Q: The target is a bacterial transposase: MLEPFIEQKSRQLIYYLSRFLRGRLPYRELHLFVWDTLEEWSHFRVRSWRPETLREQVFWHLLYQIEYWSEPELKQNLKVRRELRYCLRFLHGYGQIPSYCVGVRP

The starting design is an antibody Fv: VH: QVQLVQSGAEVKKPGASVKVSCKASGYDFEVYYIHWVRQAPGQGLEWMGWINPRSGKTNYAQKVQGRVTMTADTSTSTAYMDLRSLRSDDTAVYYCARSMLLTPQLVWGQGTTVTVSS VL: DIVMTQTPLSLSVTPGQPASISCKSSQSSGGSSSAKTAYWYLQKPGQPPQLLIYEASFRASGVPDRFSGSGSGTDFTLKISRVEAEDVGIYYCMQRVGFRLTFGQGTKVEIK

A model of the two together, with the target as the first chain:
Amino acid sequence: MLEPFIEQKSRQLIYYLSRFLRGRLPYRELHLFVWDTLEEWSHFRVRSWRPETLREQVFWHLLYQIEYWSEPELKQNLKVRRELRYCLRFLHGYGQIPSYCVGVRP
Amino acid sequence: QVQLVQSGAEVKKPGASVKVSCKASGYDFEVYYIHWVRQAPGQGLEWMGWINPRSGKTNYAQKVQGRVTMTADTSTSTAYMDLRSLRSDDTAVYYCARSMLLTPQLVWGQGTTVTVSS
Amino acid sequence: DIVMTQTPLSLSVTPGQPASISCKSSQSSGGSSSAKTAYWYLQKPGQPPQLLIYEASFRASGVPDRFSGSGSGTDFTLKISRVEAEDVGIYYCMQRVGFRLTFGQGTKVEIK
């Protein structure tokens, strides 16, 4: 089921990404979560024509950003880190979605 | 500096197998996927598949499904592509390339020429 | 299976003149953000391919600003504002569809 998958993986993403941004999770562990999530997603036979919810868009945006930026950028680039944190706040249930947090279902 | 160095040219007869190696350096081998792409003489690029070098999980293009095996050895940071039951139309330059899965900004090896002739 | 169709397959261009290459996919990928799945590679003679454009419109590091990409949905375009001798080679569009990659047939660019 698509909605339980996104909800479960979003909770996990909040846990892993916030720990990474606080320096309490190695980059490798964050990436393993992303890979496991993408490979589990590959087993879905998603044939839905329904648009992504705002939360799903933020979820996919964050996975994309973790792959897009290098480890040094994710650890040291203040703008990247701030934008990740704002998107993550929205995913956790706080604030408004920033315009830069829009992703798409792969 | 990210570098993918491939094994040397191969000449094979129809029905044989070939195993091409791709040694990676300059990055964490277990954090990127390895793609294999081939190019027949005078032809375009043809994607063959990818391997997750940590898990060994693969995804093969339909055209080579059943004849290809991709493997990786994380202790040597080396990926392998084994193509079986060679035909003359498998004559091509075979490239390995590294990227993330969602963001395939490919970094390419130098290529390995495989010639299949009787 | 998704098919990427490039047009033209061959271009012969006078130095300093513009060039434009079209790439059309048989299906949209990435929904409303289809541009994020589209890439352009240049293969110069005797070399492996190299990344030119990512996410339909962004130049890779070191790529001159005479190269520009655009498009979304199923239609993507690469433009060279003024072709130089070093731009000779074969240009490939590529699209990520799910977790699989598909290349166009290539467009050979030559100097007249």

How does it sit on the target?

A: Every structure and outcome here is a computed prediction, untested by experiment. Numbering runs sequentially along each chain; binder residues carry VH or VL, and all others are the target's.

The Fv covers a mostly helical surface. VH Leu102 lies among Leu38, Leu63, Tyr64 and Pro106, while its loop, CDR-H3, makes backbone hydrogen bonds to Glu67. VH Tyr33 and VH Asn52 rest against Trp35 and hydrogen-bond to Glu39. VL Phe99 covers Leu38, Trp41, Ser42 and Pro106. This is the working design until a round ranks higher.

Q: What happens with tryptophan in place of VL Glu55 and leucine in place of VL Phe99?

A: The pair ranks far lower. The tryptophan reaches Val104 but gives up glutamate's hydrogen bond to Tyr64, and the leucine trades Trp41 and Pro106 for Glu39. The whole Fv shifts, and neither swap can be blamed alone.

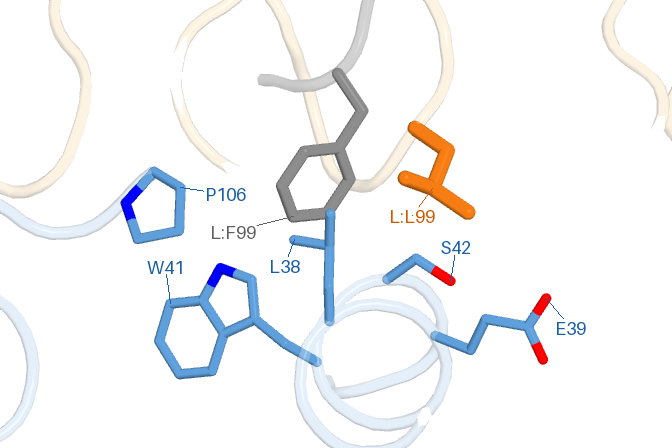
Leucine (orange) in place of VL Phe99 (gray), with target residues including Leu38, Trp41 and Pro106 in blue. These views use one predicted model apiece and draw its polar contacts as dashes; some don't hold up in repeat predictions, and the text doesn't count them.

Q: And histidine in place of VH Leu101, with phenylalanine in place of VH Thr103?

A: That also ranks far lower. Histidine keeps leucine's contacts and adds Trp35. Phenylalanine still meets Tyr64 and Tyr68, but its backbone no longer bonds to Glu67, so the ring may be unsettling the loop.

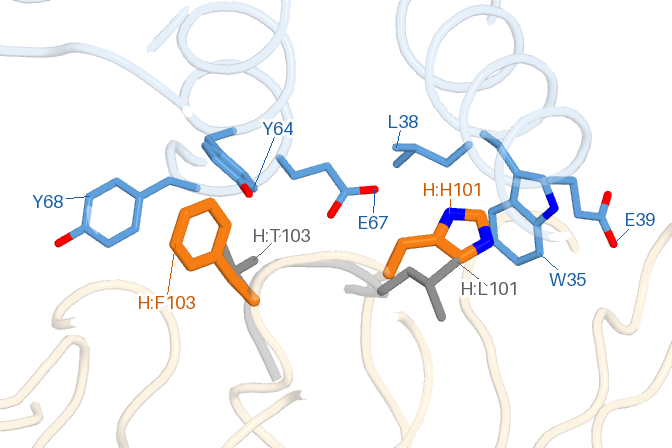
Histidine in place of VH Leu101 and phenylalanine in place of VH Thr103, with Trp35, Tyr64 and Glu67.

Q: What about leucine in place of VH Tyr33 and serine in place of VH Thr103?

A: This round ranks lower. Leucine stays against Trp35 but has no hydroxyl to offer Glu39. Serine preserves the backbone bond to Glu67 yet, lacking threonine's methyl group, loses touch with Tyr64 and Tyr68.

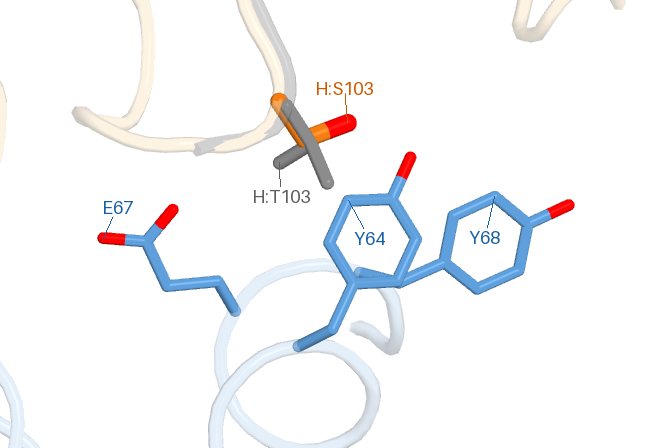
Serine in place of VH Thr103, with Tyr64, Glu67 and Tyr68.

Q: Phenylalanine in place of VH Tyr33, and glycine in place of VH Met100?

A: Again the design ranks lower. Phenylalanine keeps Trp35 without bonding to Glu39, although VH Ser55 picks up such a bond. Methionine lies against His31 and Glu67, whereas glycine only grazes Glu67 and may loosen the loop.

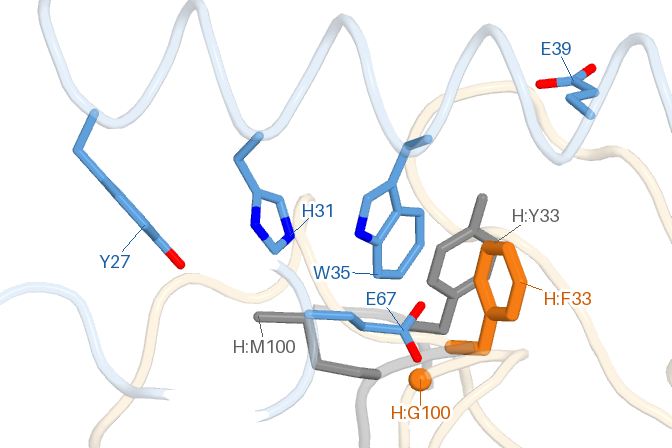
Glycine in place of VH Met100 and phenylalanine in place of VH Tyr33, with His31, Trp35, Glu39 and Glu67.

Q: How does leucine in place of VH Thr103 fare with glutamate in place of VL Phe99?

A: It ranks far lower. No reliable pose emerges, so there are no new contacts to read. One plausible cost is putting a charge into the largely nonpolar patch around Leu38, Trp41 and Pro106.

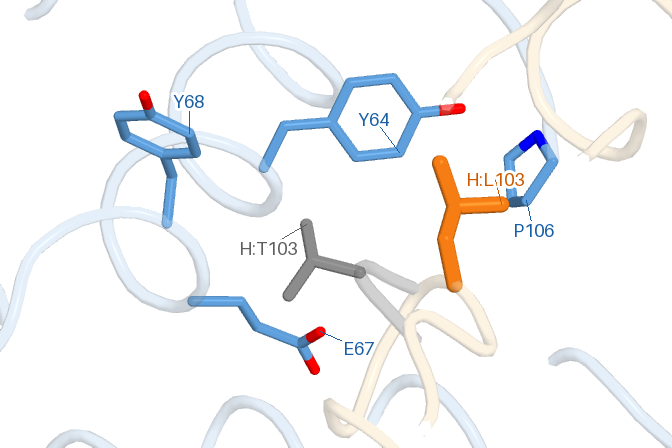
Leucine in place of VH Thr103, with Tyr64, Glu67 and Tyr68.

Q: Arginine in place of VH Thr103, plus tryptophan in place of VL Tyr54?

A: Together they rank lower. Arginine keeps the Glu67 backbone bond and the Tyr68 contact but leaves Tyr64. The tryptophan, a framework residue, touches Tyr68 without tyrosine's hydrogen bond. VL Glu55 also lets go of Tyr64, suggesting a poorer fit around both target tyrosines.

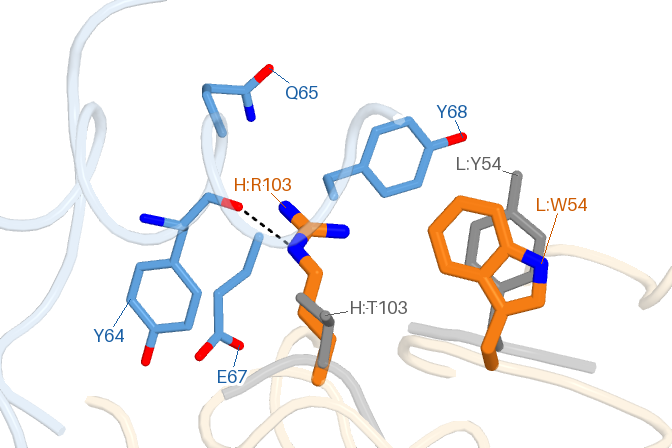
Arginine in place of VH Thr103 and tryptophan in place of VL Tyr54, with Tyr64, Glu67 and Tyr68.

Q: What of leucine in place of VH Met100 and glutamine in place of VL Tyr39?

A: The result ranks lower. Branched leucine retains Glu67 but misses His31, and glutamine loses tyrosine's faint contact with Tyr64. VH Arg54 gains a salt bridge to Asp36, apparently too little to compensate.

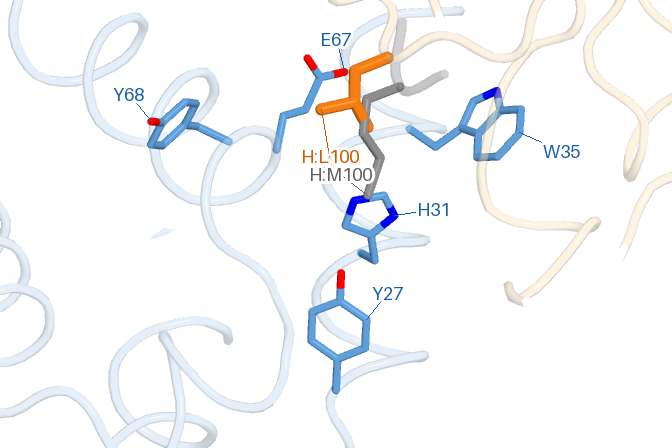
Leucine in place of VH Met100, with His31, Trp35 and Glu67.

Q: Asparagine in place of VH Tyr32, with phenylalanine in place of VL Tyr39?

A: These rank lower too. Asparagine only brushes Trp35, as the tyrosine does, and phenylalanine drops a marginal contact with Tyr64. Such small changes do not explain the result well.

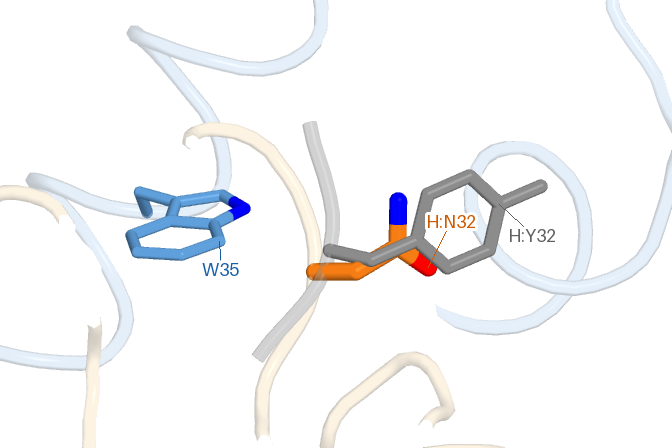
Asparagine in place of VH Tyr32, with Trp35.

Q: And tryptophan in place of VH Asn52, with phenylalanine in place of VH Arg54?

A: The combination ranks lower. Both CDR-H2 rings lie against Trp35, and arginine's charge no longer sits near the positive Arg28. However, Glu39 loses its hydrogen bonds from VH Asn52 and VH Tyr33, which may outweigh its new salt bridge with VH Lys57.

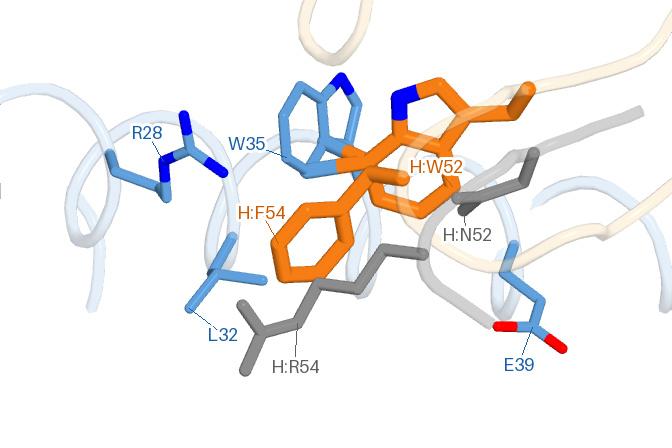
Phenylalanine in place of VH Arg54 and tryptophan in place of VH Asn52, with Arg28, Leu32, Trp35 and Glu39.

Q: Aspartate in place of VH Glu30, and tyrosine in place of VH Lys57?

A: The ranking is about level, so the working design stays. Aspartate preserves the salt bridge to Arg28. Tyrosine keeps lysine's contact with Glu39 and leans on His43 instead of hydrogen-bonding to it.

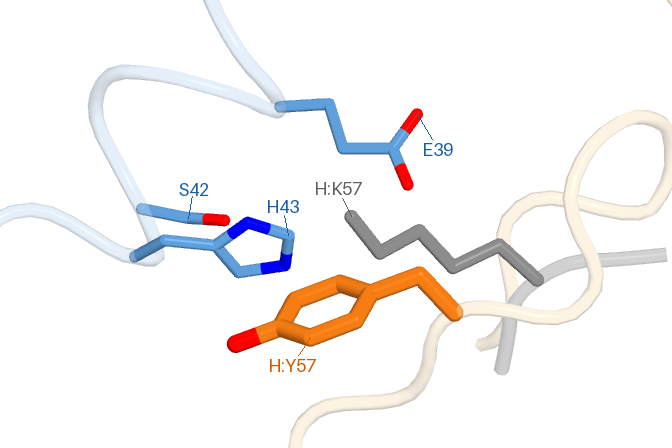
Tyrosine in place of VH Lys57, with Glu39, Ser42 and His43.

Q: What comes of asparagine in place of VH Leu101 and tryptophan in place of VH Thr103?

A: They rank far lower. Asparagine keeps leucine's contacts and adds Trp35. Tryptophan bonds to the backbone of Tyr64, but its own backbone bond to Glu67 is gone and the Fv moves. As with phenylalanine, a large ring here may displace the loop.

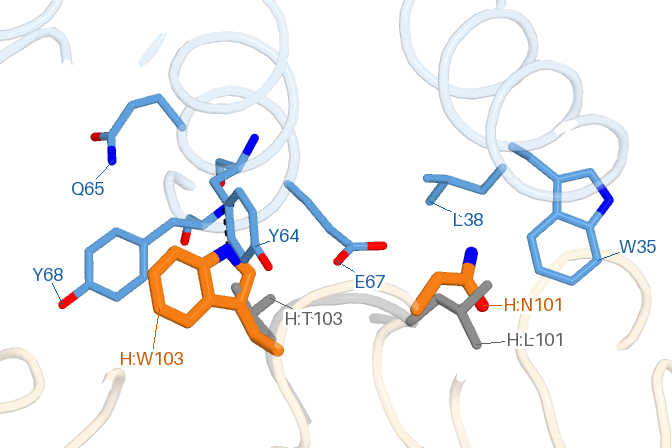
Tryptophan in place of VH Thr103 and asparagine in place of VH Leu101, with Trp35, Tyr64 and Glu67.

Q: Glutamate in place of VH Tyr33, with aspartate in place of VH Leu102?

A: This ranks far lower, with no trustworthy pose. The likely trouble is charge: aspartate would enter leucine's nonpolar pocket beside Glu67, and glutamate would face the equally negative Glu39.

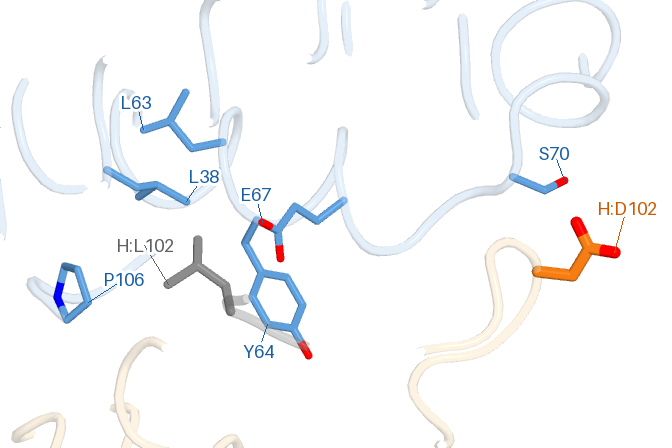
Aspartate in place of VH Leu102, laid onto the working design's pose, with Leu38, Leu63, Tyr64, Glu67 and Pro106.

Q: How about lysine in place of VH Met100 and leucine in place of VL Phe99?

A: This pair ranks higher, and both swaps enter the working design. Lysine gives up His31 but stays against Glu67, where its positive charge may help, though no salt bridge appears. Leucine keeps Leu38, Trp41 and Ser42 while losing Pro106. The same leucine features in the first round, so its partner swap seems to matter. VL Tyr54 also loses Tyr68, and contacts alone do not explain the gain.

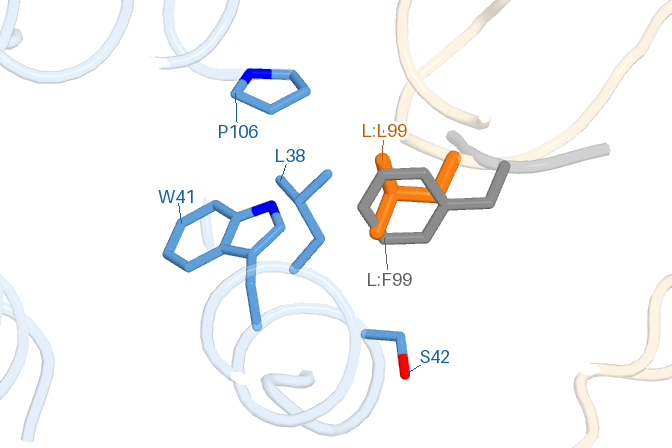
Leucine in place of VL Phe99, with Leu38, Trp41, Ser42 and Pro106.

Q: Tyrosine in place of VH Ser55, and tyrosine in place of VL Ser32?

A: Against the new working design, that ranks far lower. The VL position just skims Val104 either way. The VH tyrosine trades serine's bond to Glu39 for one to Asp36 and a contact with Trp35. VH Tyr33 and VH Asn52 lose their Glu39 bonds as well, and that broken network is the probable cost.

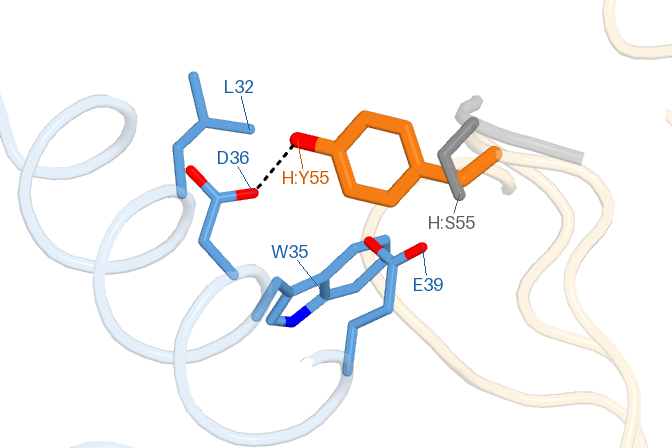
Tyrosine in place of VH Ser55, with Trp35, Asp36 and Glu39.

Q: And tyrosine in place of VH Val31, with glutamine in place of VL Ser33?

A: The design ranks higher, and both are kept. Tyrosine holds valine's contact with His31 and extends to Tyr27. Glutamine keeps Val104, adds Gly103 and hydrogen-bonds to the backbone of Val102. This wider reach seems to outweigh losing the VH Asp28 salt bridge to Arg28 and the VH Thr103 backbone bond to Glu67.

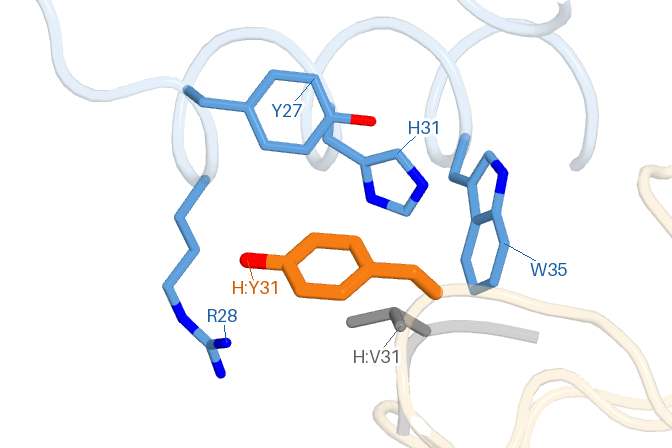
Tyrosine in place of VH Val31, with Tyr27, Arg28 and His31.

Q: Which design ranks highest overall?

A: The one carrying VH Tyr31, VH Lys100, VL Gln33 and VL Leu99. It ranks far higher than the start, with a confidently predicted interface: VH: QVQLVQSGAEVKKPGASVKVSCKASGYDFEYYYIHWVRQAPGQGLEWMGWINPRSGKTNYAQKVQGRVTMTADTSTSTAYMDLRSLRSDDTAVYYCARSKLLTPQLVWGQGTTVTVSS VL: DIVMTQTPLSLSVTPGQPASISCKSSQSSGGSQSAKTAYWYLQKPGQPPQLLIYEASFRASGVPDRFSGSGSGTDFTLKISRVEAEDVGIYYCMQRVGLRLTFGQGTKVEIK

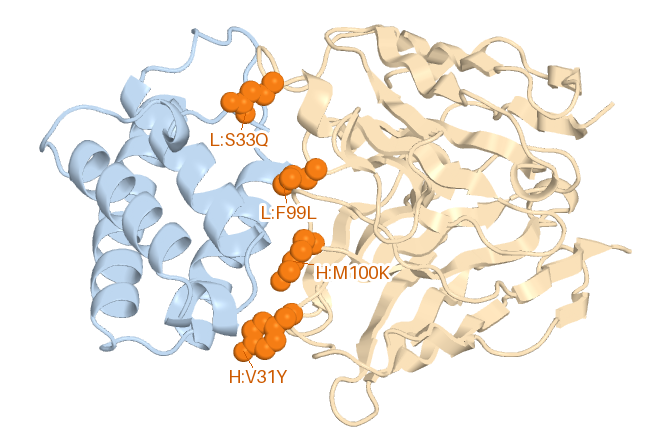
The final complex, with the target pale blue, the binder pale orange and side chains that differ from the start as orange spheres.

Q: What does this target want from a binder?

A: The predictions favor nonpolar side chains around Leu38, supplied by VH Leu101, VH Leu102 and VL Leu99, with the CDR-H3 backbone bonded to Glu67. They also favor residues that both cover Trp35 and hydrogen-bond to Glu39, as VH Tyr33 and VH Asn52 do. The gains come in pairs, so credit is shared: VH Lys100 beside Glu67 with VL Leu99, and the longer VH Tyr31 and VL Gln33 reaching Tyr27 and the Val102 loop.

They disfavor acidic residues in the nonpolar center and bulky CDR-H2 rings that cost Glu39 its hydrogen bonds. Threonine looks safest at VH position 103, since every replacement tried ranks lower, though always alongside another swap.